How do you grip a surface made largely of methionines, aromatic rings and loop backbone? That is the problem posed by this site on a ketosteroid isomerase-related protein from Alphaproteobacteria. Greasy side chains offer plenty to bury, but any polar group buried with them needs a partner to replace water.

Our binder is a nanobody, numbered sequentially along its chain, as is the target. Every structure and outcome here is computed, with no binding measurements involved.

Target: MTIHEIARAFTAACAEGRDADAQAFWADDVVSVEAMSGPMARAEGREALLAKARWWHENHEIHGVTVEGPWPNGDQFAVKFWMDVTPKGAARMQMDEIGLYTVRDGRIVEERFFYVTE

Starting nanobody: QVQLVESGGGLVQPGGSLRLSCAASGFISDLQAVAWFRQAPGKEREGVSWLYIPINKTTYVDSVKDRFTISRHNANNTVYLQMNMLKPEDTAIYYCAAVKDGFFPGPPEDFDYWGQGTQVTVSS

Backbone model:
Amino acid sequence: MTIHEIARAFTAACAEGRDADAQAFWADDVVSVEAMSGPMARAEGREALLAKARWWHENHEIHGVTVEGPWPNGDQFAVKFWMDVTPKGAARMQMDEIGLYTVRDGRIVEERFFYVTE
Amino acid sequence: QVQLVESGGGLVQPGGSLRLSCAASGFISDLQAVAWFRQAPGKEREGVSWLYIPINKTTYVDSVKDRFTISRHNANNTVYLQMNMLKPEDTAIYYCAAVKDGFFPGPPEDFDYWGQGTQVTVSS
């Protein structure tokens, strides 16, 4: 698959809540880097990313997700996520986040997130 | 190590206003979140308002929305809680709390640094 085909299929899976289809693009050695700093900002390997995804769903009520993009360039593509969530024990909020995905050999090897500030 | 010191509590009539201050010993720009919690007599400590520093996002529980405003002032390294239209139900000890990381910290157990609290009393 080309970078454009991967980006479109991944973005569509995200937009439609097809988590397993989106995660099928992860390489076995995929790395996830969050926008926050500190020791929890990085996860390595497919199992660590799956565990992070399970934690997210267990600790947040997801009210809605809107996805913009993709924007491919070279071996990367960007996607913008708008999320309407209630973190466990906190108040409902809306937030924007940019995900930057690096593709190698038809697989996503890195996802890197950036907060969109108000 | 972050130290937090609250001030600004006191006795106020219903409908009145108070501004709470939370002075931090470290840079608030280095924190993930600062939040205000409150505890009324015989009740559990509950969240009031959260400031998520990296995204500059503020949130409020429904009971204080449109009456309370959390804000920060980086020059004096202080977070404020402006409390307007105070009700007897707002009577509690108010605590400032902070944490350096975590994915959108919420309940008290997500926060590592705590002030000693400041009493707010709204006369009935």
């Amino acid at each position: 698959m080309t970078i454009h085909e991967i980006a479109r299929a991944f973005t569509a899976a995200c937009a439609e809540g097809r988590d397993a289809d989106a995660q099928a693009f992860w390489a076995d050695d995929v790395v996830s880097v969050e926008a926050m700093s500190g020791p929890m900002a990085r996860a390595e390997g497919r199992e660590a990313l799956l565990a992070k995804a399970r934690w997210w769903h267990e600790n947040h009520e997801i009210h809605g997700v809107t996805v913009e993009g993709p924007w491919p360039n070279g071996d990367q593509f960007a996607v913008k996520f708008w999320m309407d969530v209630t973190p466990k024990g906190a108040a409902r909020m809306q937030m924007d986040e940019i995900g930057l995905y690096t593709v190698r050999d038809g697989r996503i090897v890195e996802e890197r997130f950036f907060y969109v500030t108000e | 190590q972050v130290q937090l010191v609250e001030s600004g509590g006191g006795l106020v009539q219903p409908g009145g206003s108070l501004r709470l201050s939370c002075a931090a010993s470290g840079f608030i720009s280095d924190l993930q979140a600062v939040a205000w919690f409150r505890q009324a007599p015989g009740k559990e400590r509950e969240g009031v308002s959260w400031l998520y520093i990296p995204i500059n996002k503020t949130t409020y529980v429904d009971s204080v929305k449109d009456r309370f405003t959390i804000s920060r002032h980086n020059a004096n390294n202080t977070v404020y809680l402006q409390m307007n239209m105070l009700k007897p139900e707002d009577t509690a000890i108010y605590y400032c709390a902070a944490v350096k990381d975590g994915f959108f910290p919420g309940p008290p157990e997500d926060f590592d640094y705590w002030g000693q609290g400041t009493q707010v009393t709204v006369s009935s």

The starting design is our first lead. From its CDR3 loop, F103 meets target E34, M36 and W55, while F104 meets target W56, P87, M93, M95 and Y115. From CDR2, Y52, K57 and T59 gather around target M93. Mutations always refer to the binder.

## Variant 1

Q: Does T59→V with G102→S gain or lose affinity against the current lead?

A: It loses a great deal of predicted affinity. In CDR2, V59 keeps target M93 and adds target A91, which binder W50 gives up. In CDR3, S102 loses glycine's faint touch on target M36. These small shifts don't explain so large a drop.

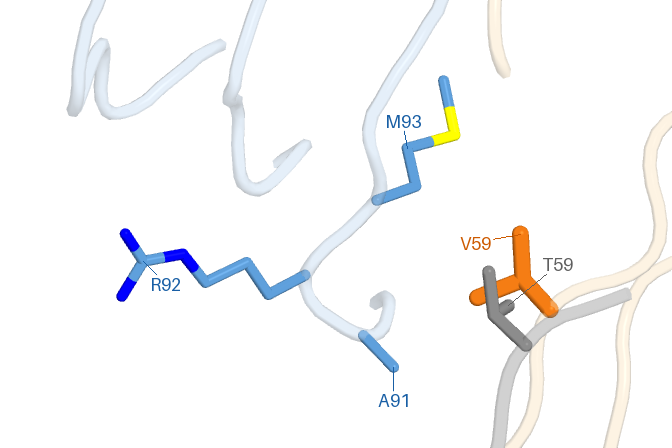
T59→V beside target A91, R92 and M93, with the old side chain gray, the new one orange and target residues blue. These views use one predicted model apiece and draw its polar contacts as dashes; the description keeps to bonds found in a majority of the models.

## Variant 2

Q: Should P54→M with F104→L go into affinity maturation?

A: It's optional: predicted binding is about the same, so the lead stays. Where CDR2's proline grazes target T117, methionine rests on target M36. The smaller L104 keeps target P87 and M93 but releases W56, M95 and Y115. Binder F103 picks up target M95 and Y115, perhaps compensating.

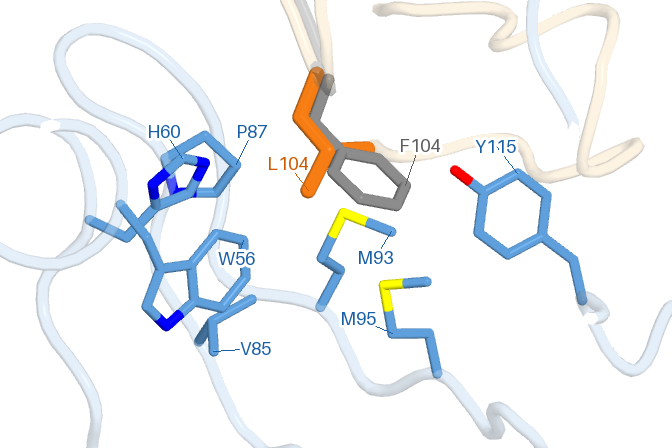
F104→L among target W56, P87, M93, M95 and Y115.

## Variant 3

Q: Does F103→I with F104→L bind more tightly or more loosely than the current lead?

A: Far more loosely, the prediction says. I103 trades target E34, M36 and W55 for M40, K52 and W56, while L104 trades target M95 and Y115 for H60. Since variant 2 tolerates L104, the likely problem is losing the ring at 103, or both rings together.

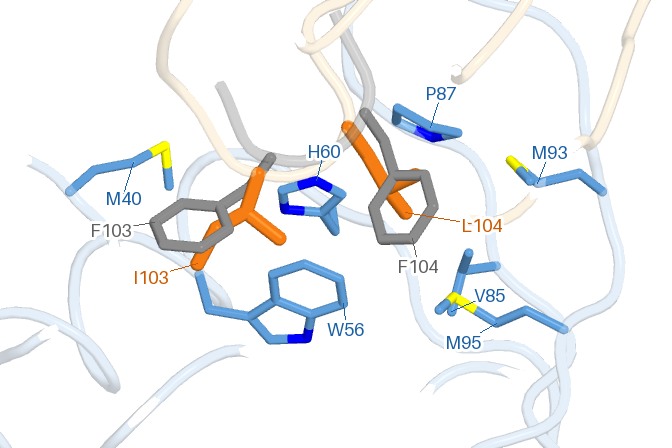
F103→I and F104→L with target M40, W56, H60 and M93.

## Variant 4

Q: Does P54→M with I55→L retain, exceed or fall short of the current lead's binding?

A: It is predicted to exceed it, and becomes the current lead. M54 replaces proline's light touch on target T117 with packing against A35, M36 and Y115. L55 keeps target Y115 and adds M95, though the backbone hydrogen bond to target E118 goes. Binder F104 also lets go of target Y115, while binder D101 and F103 reach target P39 and M40, respectively. Together, the new CDR2 side chains plausibly cover the greasy patch more fully.

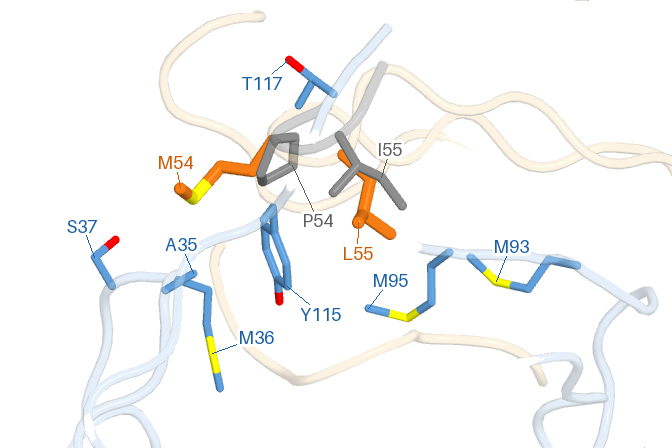
P54→M and I55→L against target A35, M36, M95 and Y115.

## Variant 5

Q: Is affinity gained or lost with G102→K and P107→A?

A: It is lost, in the model. K102 finds no lasting partner, and A107 only brushes target K88 and G89, where proline sits firmly on G89. Proline's rigid ring may also help shape CDR3, but the pair's effects can't be separated.

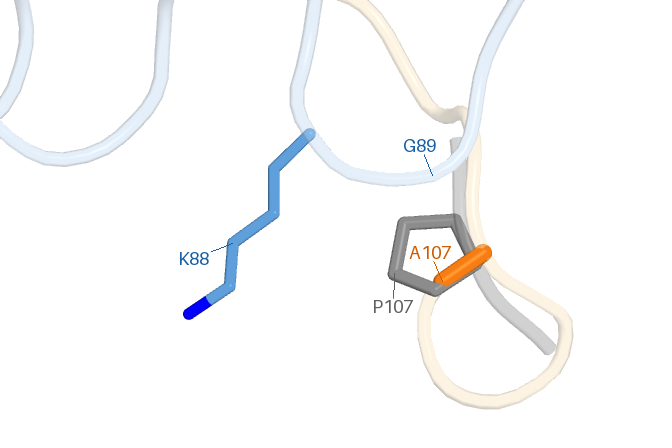
P107→A next to target K88 and G89.

## Variant 6

Q: Do Y52→I and P107→N belong in the next round?

A: No; they are predicted to undermine binding badly. In the lead, Y52 lies on target M93 and P107 on target G89, but this variant can't be placed reliably. Aromatic rings pair well with methionine, so that loss may matter, as may a looser CDR3.

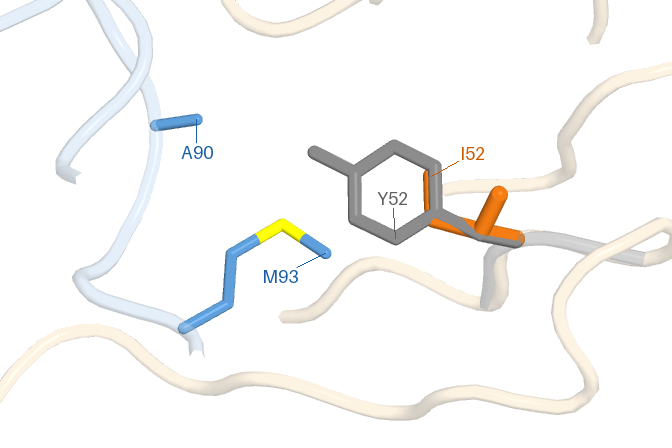
Y52→I near target A90 and M93, with the variant overlaid on the lead's pose.

## Variant 7

Q: Do D101→S, F103→Y, F104→E and G106→S tighten or loosen binding?

A: They loosen predicted binding sharply, leaving no trustworthy pose. The lead's F104 nestles among target W56, P87, M93 and M95, where a charged glutamate would probably be costly to bury. The other CDR3 changes may share the blame.

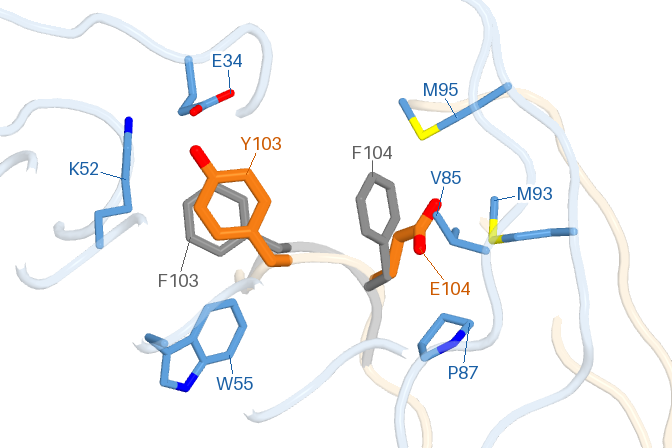
F103→Y and F104→E, superimposed on the lead's pose, near target E34, W55, M93 and M95.

## Variant 8

Q: Does the combination of Q32→S, K100→R, G102→K and F104→L match, beat or trail the current lead?

A: It beats it in predicted binding and takes over as lead, keeping M54 and L55. R100 reaches target P39, where the old lysine has no stable contact, and K102 lies against target W55. Both have long hydrocarbon stems that can rest on a ring while the charged tip stays wet. In CDR1, S32 only skims target M36 and M40.

L104 keeps target W56 and M93 and swaps P87 and M95 for H60. The backbones of binder F103 and L104 now hydrogen-bond to target H60, and binder D30 bonds to target S37, while F103 leaves target E34 and M36. CDR3 seems to reseat as a unit. Both K102 and L104 appear earlier without a gain, so context probably matters.

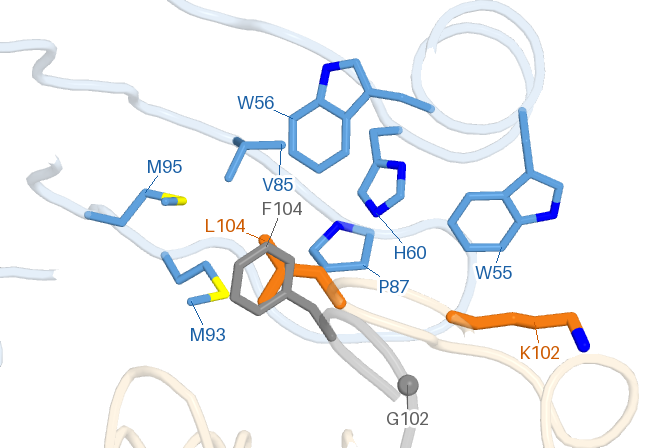
F104→L and G102→K with target W55, W56, H60 and M93.

## Variant 9

Q: Does affinity rise or fall with S29→Y and M54→W?

A: Predicted affinity falls steeply. Y29 loses serine's slight contact with target S37. W54 keeps target Y115 but exchanges M36 for E34 and S37. Binder D30 loses its bond to target S37, and binder L104 its packing on target H60, so the bulky indole may be displacing its neighbors.

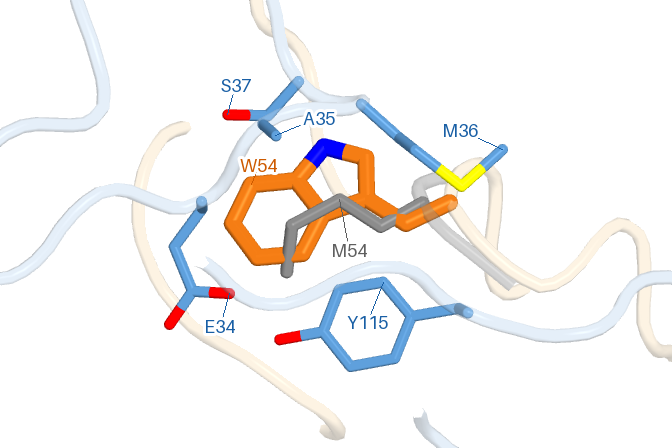
M54→W beside target E34, M36, S37 and Y115.

## Variant 10

Q: Should D30→I and R100→Y be carried forward?

A: No; modelled binding is much weaker. I30 touches target S37, but its side chain cannot hydrogen-bond as aspartate's does. Y100 hardly reaches target P39, arginine's packing partner. Both changes appear to relax the hold on the same target loop.

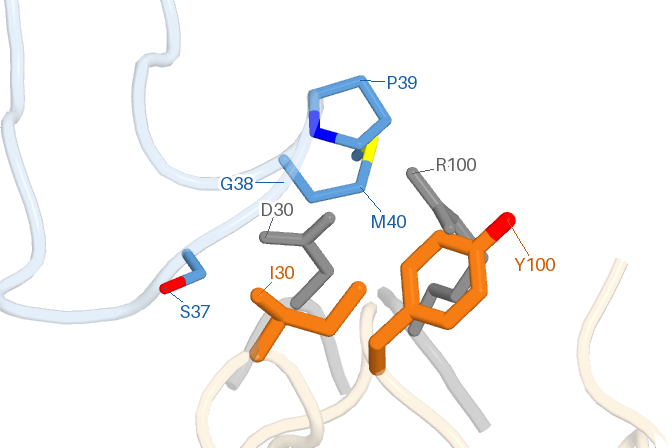
D30→I and R100→Y along target S37, G38, P39 and M40.

## Variant 11

Q: Is binding tighter or looser with S29→Q, K57→Y, R100→W and D101→W?

A: Much looser, by prediction. Y57 keeps target M93 but loses lysine's hydrogen bond to the backbone of target Q94, and W100 leaves target P39. W101 still meets target M40, Q29 remains peripheral, and binder L104 stops packing against target H60. Extra aromatic bulk seems a poor substitute for those contacts.

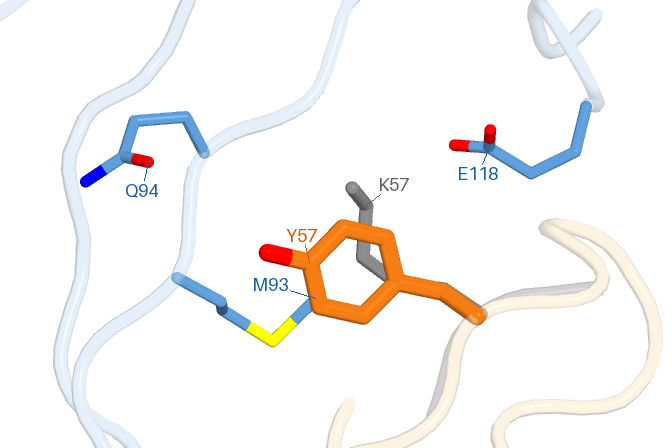
K57→Y near target M93, Q94 and E118.

## Variant 12

Q: With D30→N, Y52→L, T59→P and F103→L, does binding equal, exceed or fall short of the current lead's?

A: It is computed to fall far short. N30 loses the bond to target S37, and P59 slackens against target M93, though L52 holds on there. L103 keeps target M95 and Y115, swaps W56 for M36, and loses the backbone bond to target H60. Several modest losses may be adding up.

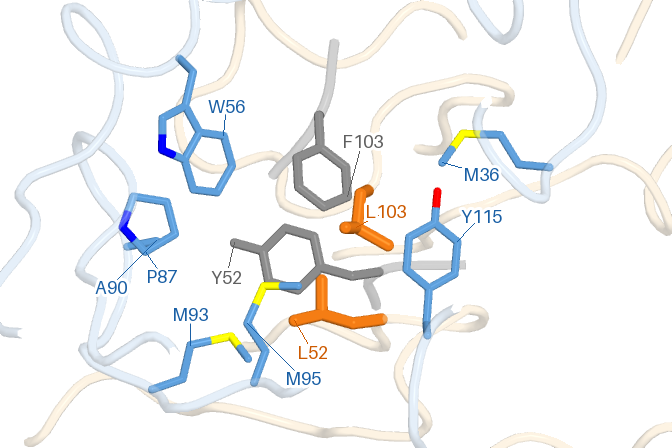
F103→L and Y52→L among target M36, W56, M93, M95 and Y115.

## Variant 13

Q: Do M54→G, K102→W, G106→E and P107→D add affinity or cost it?

A: They cost a lot of predicted affinity, and no dependable pose emerges. Glycine removes the side chain that covers target M36 and Y115. The acids replace a glycine-proline pair near target K88 and G89, possibly disturbing CDR3's shape.

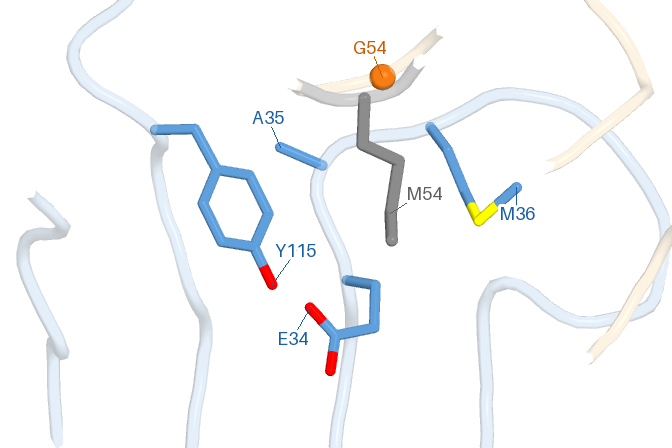
M54→G, placed on the lead's pose, by target E34, A35, M36 and Y115.

## Variant 14

Q: Are G106→I and P107→Q worth taking into maturation?

A: No; binding is expected to suffer greatly, and the pose is uncertain. The lead's G106 and P107 only skirt the target loop around K88 and G89. Their value may therefore be structural: glycine permits unusual backbone angles, and proline restricts motion.

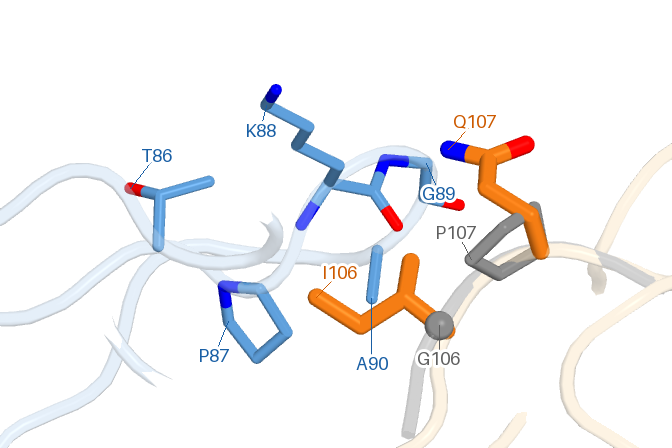
G106→I and P107→Q, overlaid on the lead's pose, beside target T86 through A90.

## Variant 15

Q: Would L55→W, D101→E, L104→Y and P105→K make the grip tighter or looser?

A: Far looser in the model, with no convincing placement. The lead's L55 fits against target M95 and Y115, and its L104 against target W56, H60 and M93. Larger rings may fit poorly, although earlier leads accommodate F104, so size alone is a doubtful explanation.

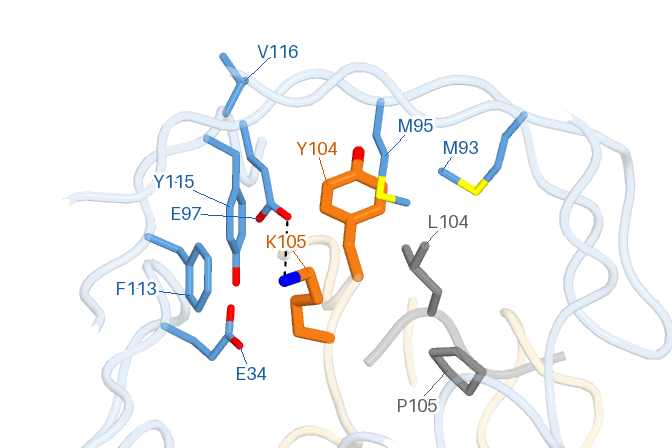
L104→Y and P105→K with target E34, M93, M95, E97 and Y115.

## Variant 16

Q: Does D101→R with K102→W keep up with, surpass or lag the current lead?

A: It lags in predicted binding. R101 largely loses aspartate's contact with target M40, while W102 still lies on target W55. The hydrogen bonds from binder D30 to target S37 and binder F103 to target H60 disappear, suggesting a shift in seating.

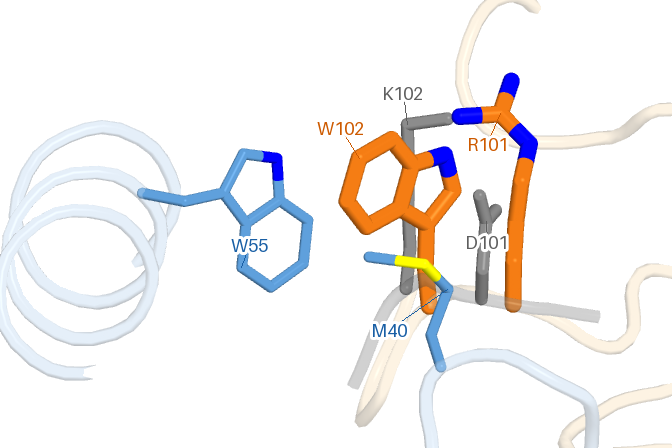
D101→R and K102→W against target M40 and W55.

## Variant 17

Q: Do R100→Y, K102→W, F103→S and P105→E gain or lose affinity?

A: They lose heavily in the prediction, which settles on no clear pose. Serine is probably too small and polar to replace F103 against target W56, M95 and Y115. Y100 and W102 also occur in other weaker variants, so the cause may be shared.

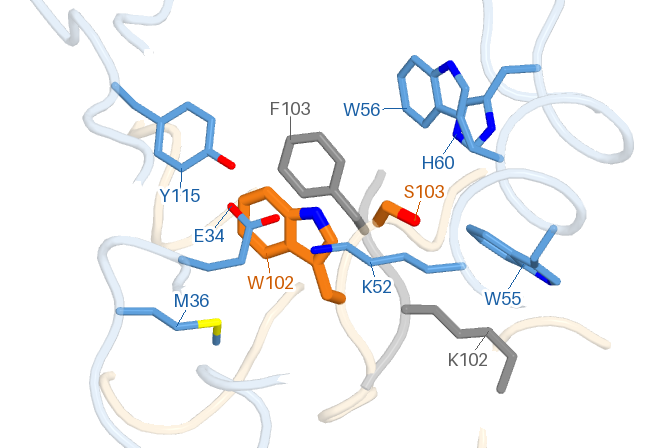
F103→S and K102→W, set on the lead's pose, near target W55, W56, H60 and Y115.

## What this target wants

The best design is variant 8, predicted to bind far better than the start, with a confidently modelled interface. It carries Q32→S, P54→M, I55→L, K100→R, G102→K and F104→L.

Final nanobody: QVQLVESGGGLVQPGGSLRLSCAASGFISDLSAVAWFRQAPGKEREGVSWLYIMLNKTTYVDSVKDRFTISRHNANNTVYLQMNMLKPEDTAIYYCAAVRDKFLPGPPEDFDYWGQGTQVTVSS

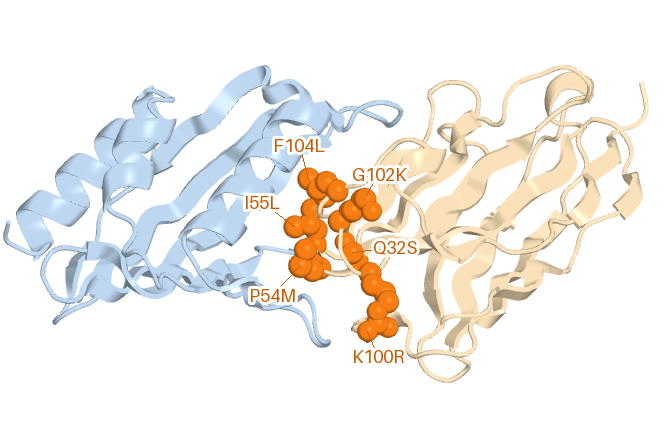
The final complex, with the target pale blue, the binder pale orange and side chains that differ from the start as orange spheres.

Every variant changes several residues, so preferences at single positions are inferences. The predictions favor a hydrophobic center: phenylalanine at binder 103 and leucine or phenylalanine at 104 against the target's W56, M93 and M95 patch. Beside them, they favor flexible, nonpolar M54 and L55 over target M36, M95 and Y115, and aromatic Y52 on target M93.

Around that center, they favor long-stemmed R100 and K102 on target P39 and W55. They also favor keeping hydrogen bonds from binder D30 to target S37, binder K57 to target Q94, and the CDR3 backbone to target H60.

They disfavor combinations that replace binder F103, put charge at 104, disturb G106 and P107, or load the rim with bulky aromatics.